The target is the YlxR family protein from Gleimia hominis: MSPVYTDRNVPVRTCVGCRRRKPASDMVRYVWDASAQTVVLDSARKRPGRGAWMCDDPKCQQRAERTRAFNRAFRL

The starting binder was this nanobody, numbered sequentially rather than by an antibody scheme: DVQLQESGGGLVQAGGSLRLSCAASGSVSRFPVMGWWRQAPGKEREFVARITSEGSTLLADSVKGRFTISIDSAENTLALQMNRLKPEDTAVYYCFAFSVDMYWGQGTQVTVSS

This is the structural model for those sequences.
Amino acid sequence: MSPVYTDRNVPVRTCVGCRRRKPASDMVRYVWDASAQTVVLDSARKRPGRGAWMCDDPKCQQRAERTRAFNRAFRL
Amino acid sequence: DVQLQESGGGLVQAGGSLRLSCAASGSVSRFPVMGWWRQAPGKEREFVARITSEGSTLLADSVKGRFTISIDSAENTLALQMNRLKPEDTAVYYCFAFSVDMYWGQGTQVTVSS
């Protein structure tokens, strides 16, 4: 027996590219690794630190580049 | 600084194949995302393919089943294998790498003749 009323148990996050709120399951988490001085993927959502979320969509990547969204998100 | 250099472009007849390569200064494995965009004359740049540092790939619908994106760790290059080429694949192909910023190569011309 499965509920018909969809109740989403996943958190909602804002995409740094398109600025829309979406379930975190629809996006990719990126984390700043200060020791390596680089951004890393965090698909398992286990890395400590500030995360930035973005749709897995080339258009969102373009917008993030144009607006320097990752620089702001990671205070770089 | 990140420097990207494409190679492998050229002229090929429809139905043919080409393999593009992109060399990066430093290790290609340090970029969470690398990939390819292309631009035909008079058109906007168009996404082609990307691969993540975890090995996940995404290809544009127009190239699925014909193109394959991969990382060659031994050669420290990003590759795009392009099979069953069509005239509409004619474009300048740009390698990109993403970290905090987006880095672009200068592009390599692919021309597919009918």
């Amino acid at each position: 027996m499965s509920p018909v009323y969809t109740d989403r148990n996943v958190p909602v996050r804002t995409c740094v590219g398109c600025r829309r709120r979406k379930p975190a399951s629809d996006m990719v988490r990126y984390v700043w690794d200060a020791s390596a001085q680089t951004v890393v993927l965090d698909s398992a959502r286990k890395r400590p630190g500030r995360g930035a979320w973005m749709c897995d969509d080339p258009k969102c990547q373009q917008r993030a580049e144009r607006t320097r969204a990752f620089n702001r998100a990671f205070r770089l | 600084d990140v420097q990207l250099q494409e190679s492998g472009g050229g002229l090929v007849q429809a139905g043919g194949s080409l393999r593009l390569s992109c060399a990066a200064s430093g290790s290609v494995s340090r970029f969470p995302v690398m990939g390819w965009w292309r631009q035909a004359p008079g058109k906007e740049r168009e996404f082609v393919a990307r691969i993540t540092s975890e090995g996940s790939t995404l290809l544009a619908d127009s190239v699925k089943g014909r193109f394959t994106i991969s990382i060659d760790s031994a050669e420290n290059t990003l590759a795009l294998q392009m099979n069953r080429l069509k005239p509409e694949d004619t474009a300048v192909y740009y390698c990109f790498a993403f970290s905090v910023d987006m880095y672009w190569g200068q592009g390599t011309q692919v021309t597919v003749s009918s």

All structures here are computed models of binder and target, and all binding outcomes are predictions rather than measurements.

## Candidate 1: V100W

Following V100W, the binder was predicted to bind more weakly than its parent, the starting design. In CDR3, V100 had nestled among the target's W32, V39, F70, N71 and L76. Tryptophan kept W32, N71 and L76 but lost V39 and F70. Its broad ring was probably too large to settle into this mostly hydrophobic pocket, so the parent stayed.

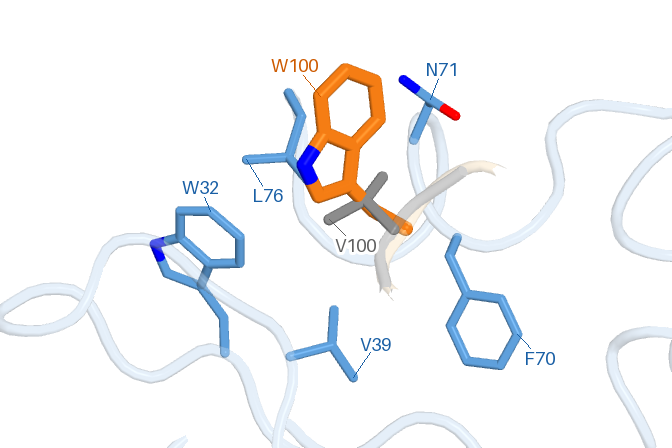
V100W, with the old side chain in gray, the new one in orange and target residues W32, V39, F70, N71 and L76 in blue. The close-ups each come from a single predicted structure, whose polar contacts are dashed; only those that persist from model to model count as bonds in the text.

## Candidate 2: P32G

With P32G, expected affinity fell sharply. The CDR1 proline had rested against the target's V39 and L41, whereas the glycine variant could not be placed on the target with confidence. Proline supplies a nonpolar ring and restrains the backbone. Glycine does neither, and either loss may have mattered. The edit was dropped.

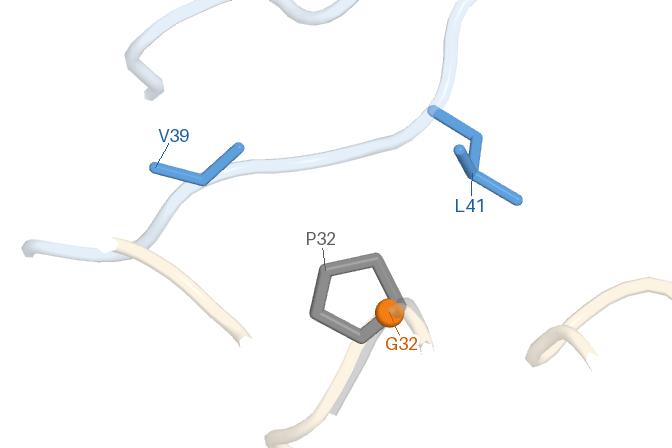
P32G laid onto the parent's pose, beside target residues V39 and L41.

## Candidate 3: V100I

V100I weakened predicted binding and was not kept. Isoleucine is only one carbon larger than valine, yet it lost the target's V39 and F70 just as tryptophan had. The binder's F98 also shifted, leaving the target's Y30 for M54 and Q61. Together, the two edits at position 100 suggested a pocket with little room to spare.

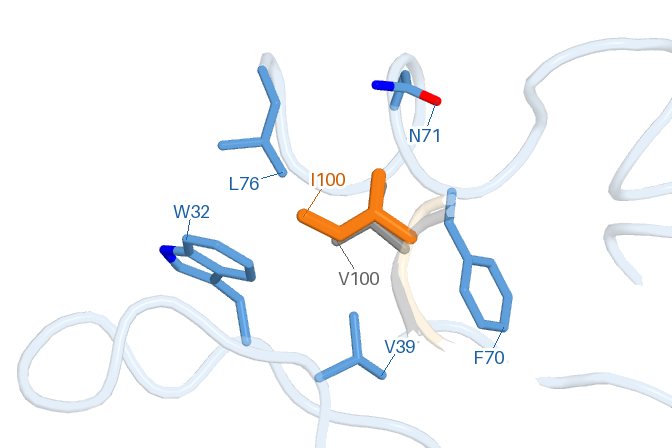
V100I among target residues W32, V39, F70, N71 and L76.

## Candidate 4: R50Y

The consequence of R50Y was much weaker predicted binding. R50, in CDR2, had formed a salt bridge with the target's D56. Tyrosine has no positive charge to offer that carboxylate, which plausibly explains why no reliable pose emerged. The parent kept its arginine.

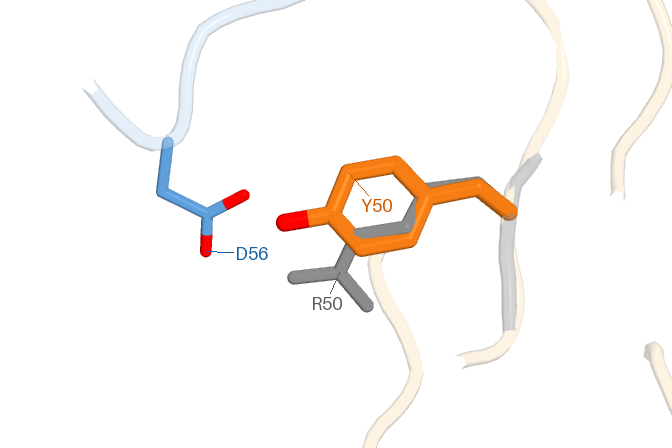
R50Y laid onto the parent's pose, beside target residue D56.

## Candidate 5: E54F

For E54F, the predicted effect on complex formation was a large loss. This CDR2 glutamate had done two jobs, lying against the target's L41 and hydrogen bonding to its S43. Phenylalanine might suit a leucine neighbor, but it is bulkier and cannot replace that hydrogen bond. The model found no convincing arrangement of the complex, so the cause remained uncertain, and the edit was discarded.

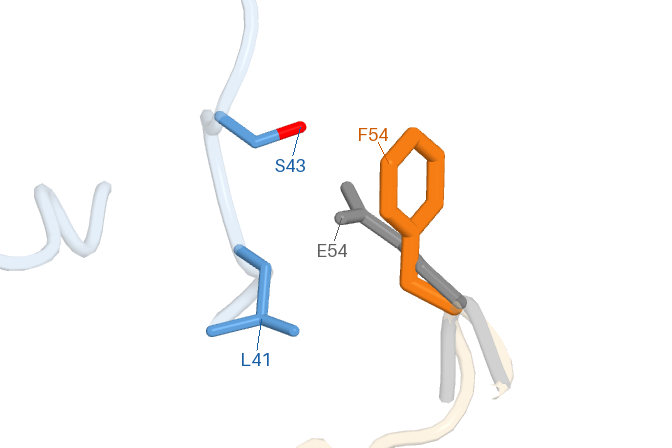
E54F laid onto the parent's pose, beside target residues L41 and S43.

## Candidate 6: F98W

Carrying F98W, the binder improved on its parent in predicted binding. In CDR3, F98 had packed against the target's Y30 and F70. Tryptophan held both and also reached V39 and Q61, so this site apparently had space for a larger ring. The gain came even though the binder's framework residue W104 lost its hydrogen bond to the target's E65. This candidate became the parent.

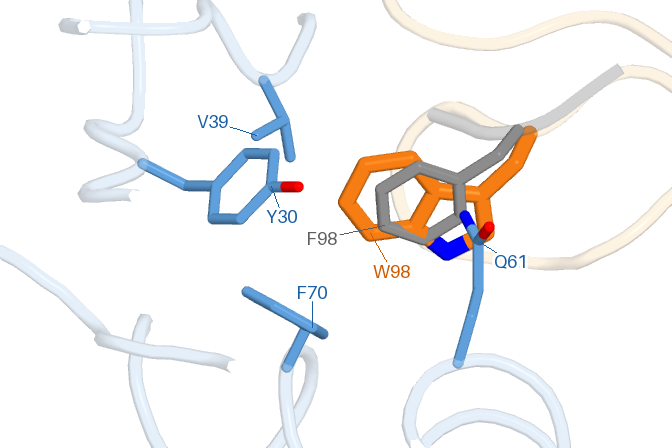
F98W among target residues Y30, V39, Q61 and F70.

## Candidate 7: D101R

Following D101R, the binder was expected to bind about as strongly as before. The CDR3 aspartate had made a salt bridge with the target's R68, while arginine only grazed the target's E65. The backbone of the binder's M102 gained a hydrogen bond to E65. Either that bond compensated or the salt bridge had been worth little. The parent was unchanged.

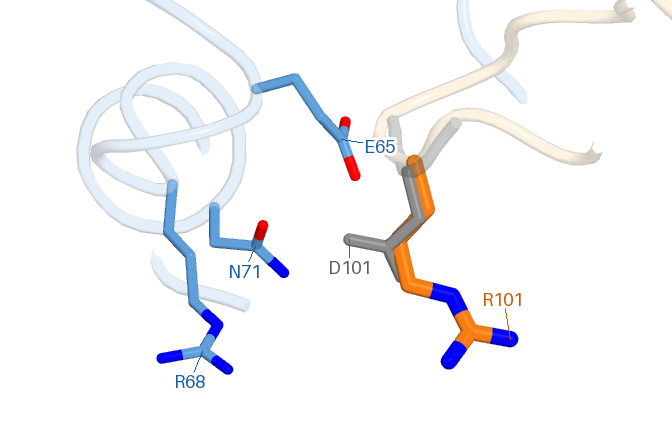
D101R near target residues E65, R68 and N71.

## Candidate 8: W98F and D101R

With W98F and D101R together, predicted affinity dropped steeply. F98 touched the target's M54 and F70 but lacked tryptophan's contacts with Y30, V39 and Q61. R101 again only skimmed the target's E65 in place of the bridge to R68, and the binder's V100 came away from the target's V39, F70 and N71. Since D101R alone had been neutral on this parent, the smaller ring was the likelier cause, perhaps aggravated by the pairing. Neither edit was kept.

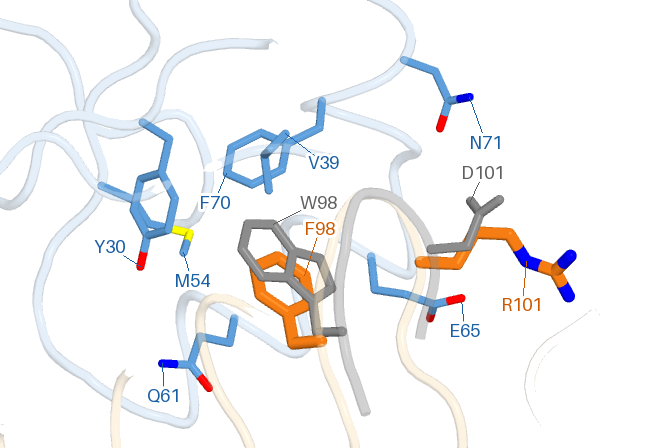
W98F and D101R, with target residues Y30, V39, M54, Q61, E65, F70 and N71.

## Candidate 9: M102Y

M102Y weakened binding in the prediction. The CDR3 methionine had lain against Q61 and E65 on a target helix. Tyrosine kept both contacts and added a hydrogen bond to Q61, but the binder's W98 lost its own packing on that glutamine. The rigid ring may have competed with W98 where flexible methionine made room for it. Methionine stayed.

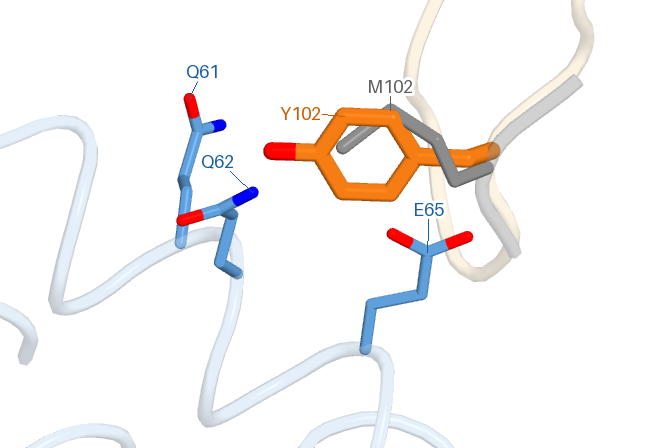
M102Y beside target residues Q61, Q62 and E65.

## Candidate 10: S53G

The result of S53G was a large fall in predicted binding. S53, in CDR2, had only brushed the target's L41, and glycine made no lasting contact, a change too small to explain the outcome. CDR3, however, sat differently. The binder's W98 traded the target's Y30 and V39 for M54 and A64, its S99 lost a hydrogen bond to the target's T38, and its F96 picked up the target's Q61. A more flexible CDR2 may have let the whole binder shift. The edit was set aside.

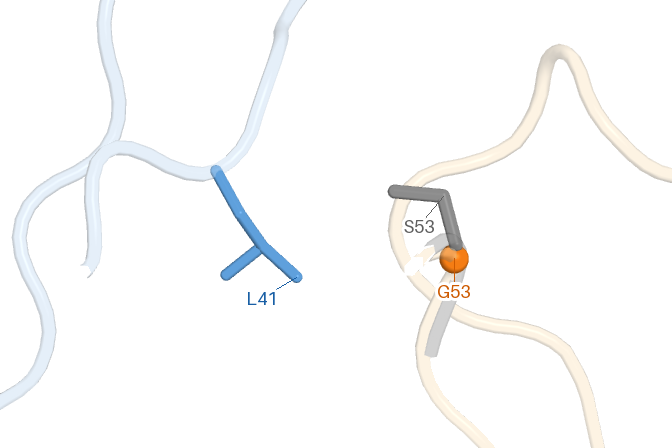
S53G beside target residue L41.

## Candidate 11: S99A

For S99A, the computed effect on complex formation was a loss. The CDR3 serine had hydrogen bonded to the target's T38, whereas alanine, which lacks the hydroxyl, only lightly touched T38, V39 and F70. Its neighbors in the binder moved too: W98 left the target's V39 for M54 and E65, and V100 lost V39 and F70. The serine probably helped seat both, and it was retained.

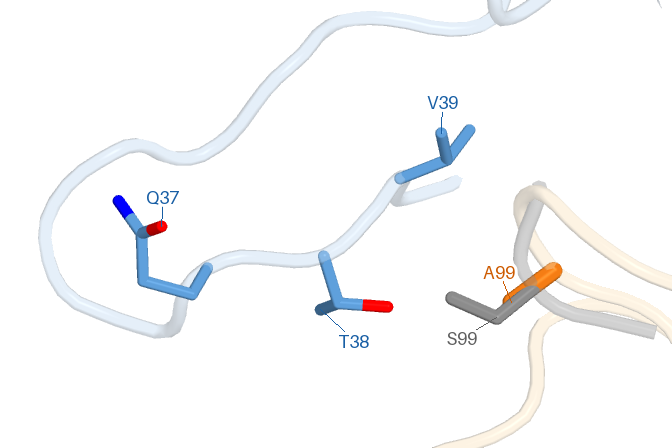
S99A near target residues Q37, T38 and V39.

## Candidate 12: W98F and S99G

Carrying W98F and S99G, the binder was impaired in predicted binding relative to its parent. F98 kept the target's Q61 and F70 but met M54 instead of Y30 and V39. G99 lost the hydrogen bond to the target's T38 and only skirted V39 and F70, while the binder's V100 lost the target's F70 and N71. Both edits removed contacts, so their shares of the loss could not be separated. The parent stood.

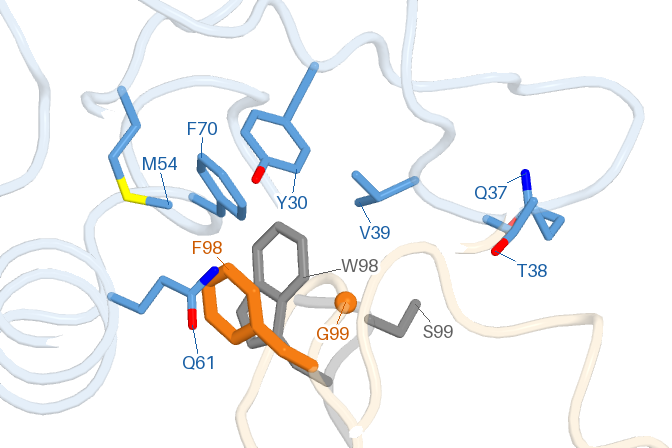
W98F and S99G, with target residues Y30, Q37, T38, V39, M54, Q61 and F70.

## Candidate 13: R50K

Following R50K, the binder was predicted to hold the target about as well as before. Lysine preserved the salt bridge with the target's D56. Set beside R50Y, this suggested that the site needed a positive charge on a long side chain, though not arginine in particular. With no clear gain, the parent kept R50.

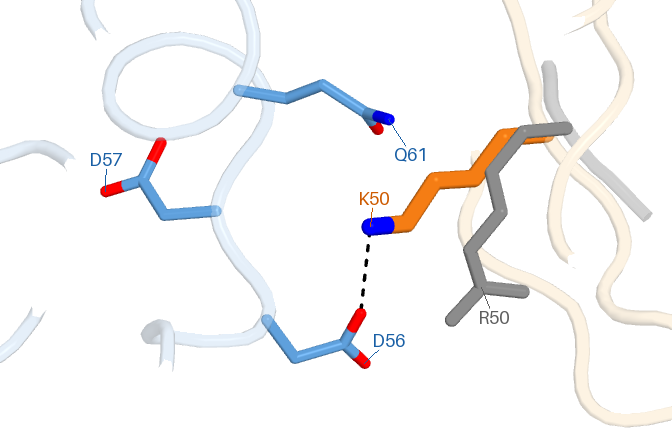
R50K near target residues D56, D57 and Q61.

## Candidate 14: T52N

With T52N, expected affinity increased. Threonine and asparagine both packed against the target's L41 from CDR2, so the contacts did not explain the gain. Asparagine may have favored a better loop shape, but that is conjecture. This candidate became the parent, carrying F98W and T52N.

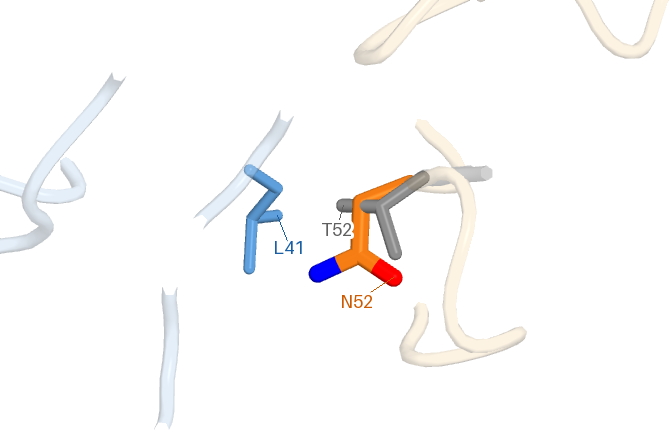
T52N beside target residue L41.

## Candidate 15: D101N

D101N had essentially no effect on predicted binding. In this parent, D101 no longer formed a salt bridge and only grazed the target's R68 and N71. Asparagine touched those two and E65 just as lightly. Removing the charge probably cost little because it was hardly engaged. The edit was not carried forward.

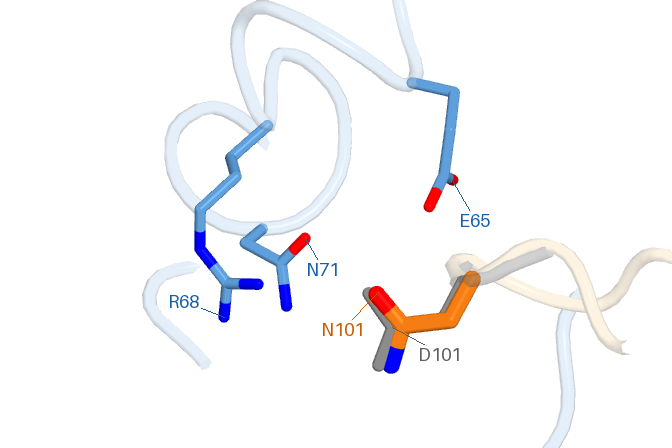
D101N near target residues E65, R68 and N71.

## Candidate 16: V33T and D101R

The consequence of V33T and D101R together was stronger predicted binding. In CDR1, threonine brushed the target's Y30 and Q61 much as valine had. R101 replaced aspartate's faint contacts with a salt bridge to the target's E65, though it also lay near the like-charged R68. The backbone of the binder's M102 gained a hydrogen bond to E65.

Crediting the salt bridge is tempting, but D101R alone had been neutral on an earlier parent, and V33T was never tried alone. The gain could be assigned only to the pair, and both edits passed into the new parent.

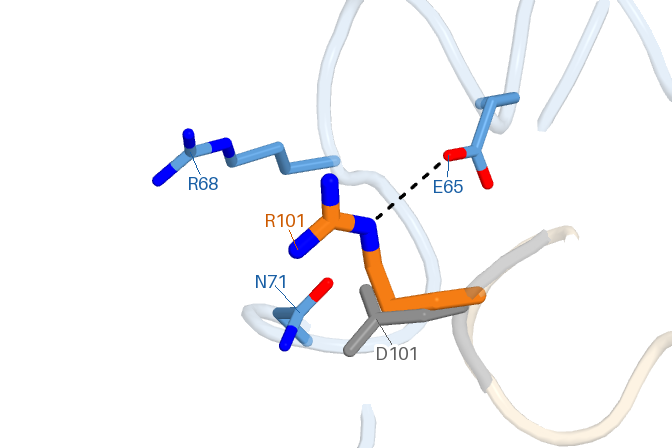
D101R near target residues E65, R68 and N71.

## Candidate 17: R101P

For R101P, the prediction showed no appreciable difference in complex formation. Proline made no steady contact, giving up the salt bridge to the target's E65 but also the closeness to its R68. The binder's M102 lost its backbone hydrogen bond to E65, and its V100 lost the target's W32 and F70. The contacts did not explain why so much could go at so little cost, although relief of charge repulsion or a stiffer loop may have compensated. The parent kept R101.

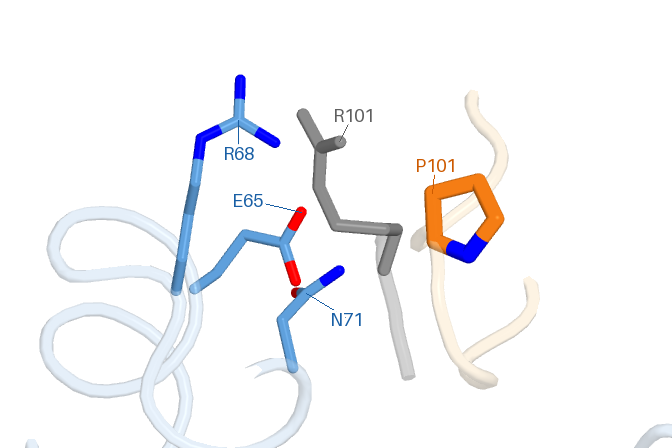
R101P near target residues E65, R68 and N71.

## Candidate 18: R50I

Carrying R50I, the binder was severely impaired in predicted binding. Isoleucine, short and nonpolar, scarcely reached the target's D56, and the salt bridge was gone. Over in CDR3, the binder's V100 also lost the target's V39, F70 and N71. Both uncharged replacements at position 50 had now fared badly while lysine was tolerated, which pointed to the charge pair as an anchor. The edit was dropped.

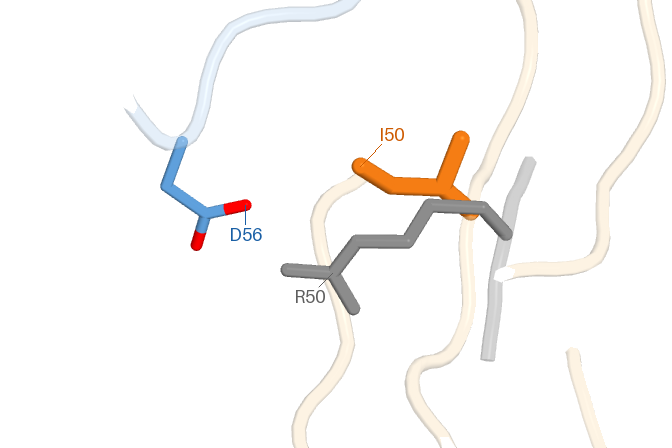
R50I beside target residue D56.

## Candidate 19: W98A

Following W98A, the binder was predicted to bind far more weakly. Of tryptophan's partners on the target, alanine kept only Q61 and lost Y30, V39 and F70. The binder's V100 again slipped from the target's F70 and N71. The large ring probably both filled its own site and supported its neighbor's packing, and the parent kept it.

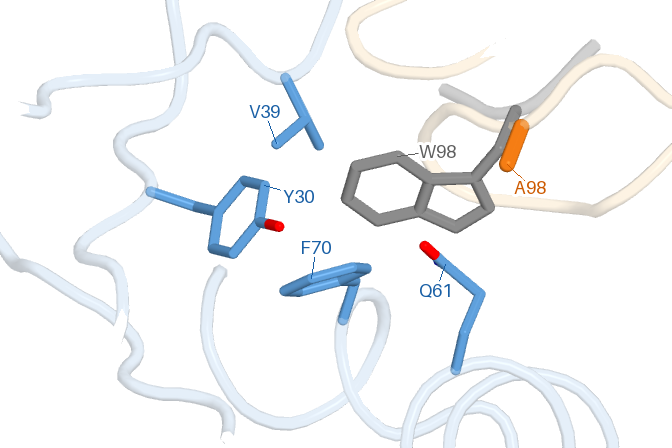
W98A among target residues Y30, V39, Q61 and F70.

## The final design

The best design overall was candidate 16, carrying V33T, T52N, F98W and D101R. Its predicted binding was far better than that of the starting design, and its interface was modeled with confidence.

Its sequence was: DVQLQESGGGLVQAGGSLRLSCAASGSVSRFPTMGWWRQAPGKEREFVARINSEGSTLLADSVKGRFTISIDSAENTLALQMNRLKPEDTAVYYCFAWSVRMYWGQGTQVTVSS

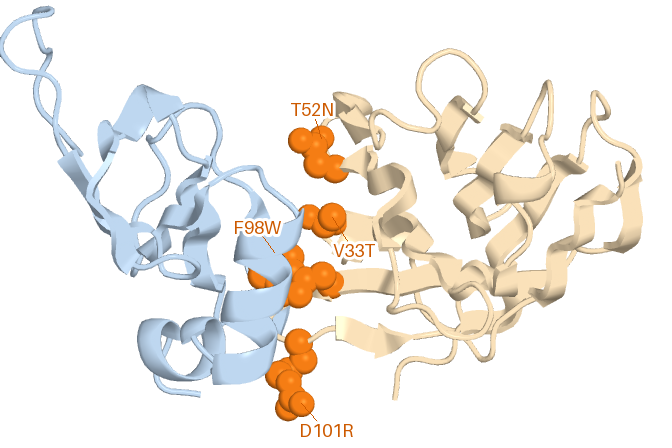
The whole final complex, with the target in pale blue, the binder in pale orange and the side chains that differ from the start as orange spheres.

## What this target wants from a binder

The predictions favored a closely fitted CDR3. Binder position 98 did best with tryptophan, spanning the target's Y30, V39, Q61 and F70. Position 100 did best with compact valine, in the pocket formed by the target's W32, V39, F70, N71 and L76. Between them, serine was preferred at 99, although its hydrogen bond to the target's T38 was not evident in the final model. At 102, flexible methionine suited the target's Q61 and E65 better than tyrosine. Position 101 was tolerant, with arginine part of a gain only alongside T33.

Outside CDR3, the models favored a positive charge at binder position 50, either arginine or lysine, facing the target's D56. They also favored proline at 32 against the target's V39, asparagine at 52 against its L41, serine at 53, and glutamate at 54 reaching its L41 and S43. The binder's R30, W37, F47 and L58 contacted the target in the final model too, but were never varied.

The predictions argued against an uncharged residue at binder position 50, glycine at 32 or 53, phenylalanine at 54, a smaller side chain at 98 or 99, and a larger one at 100.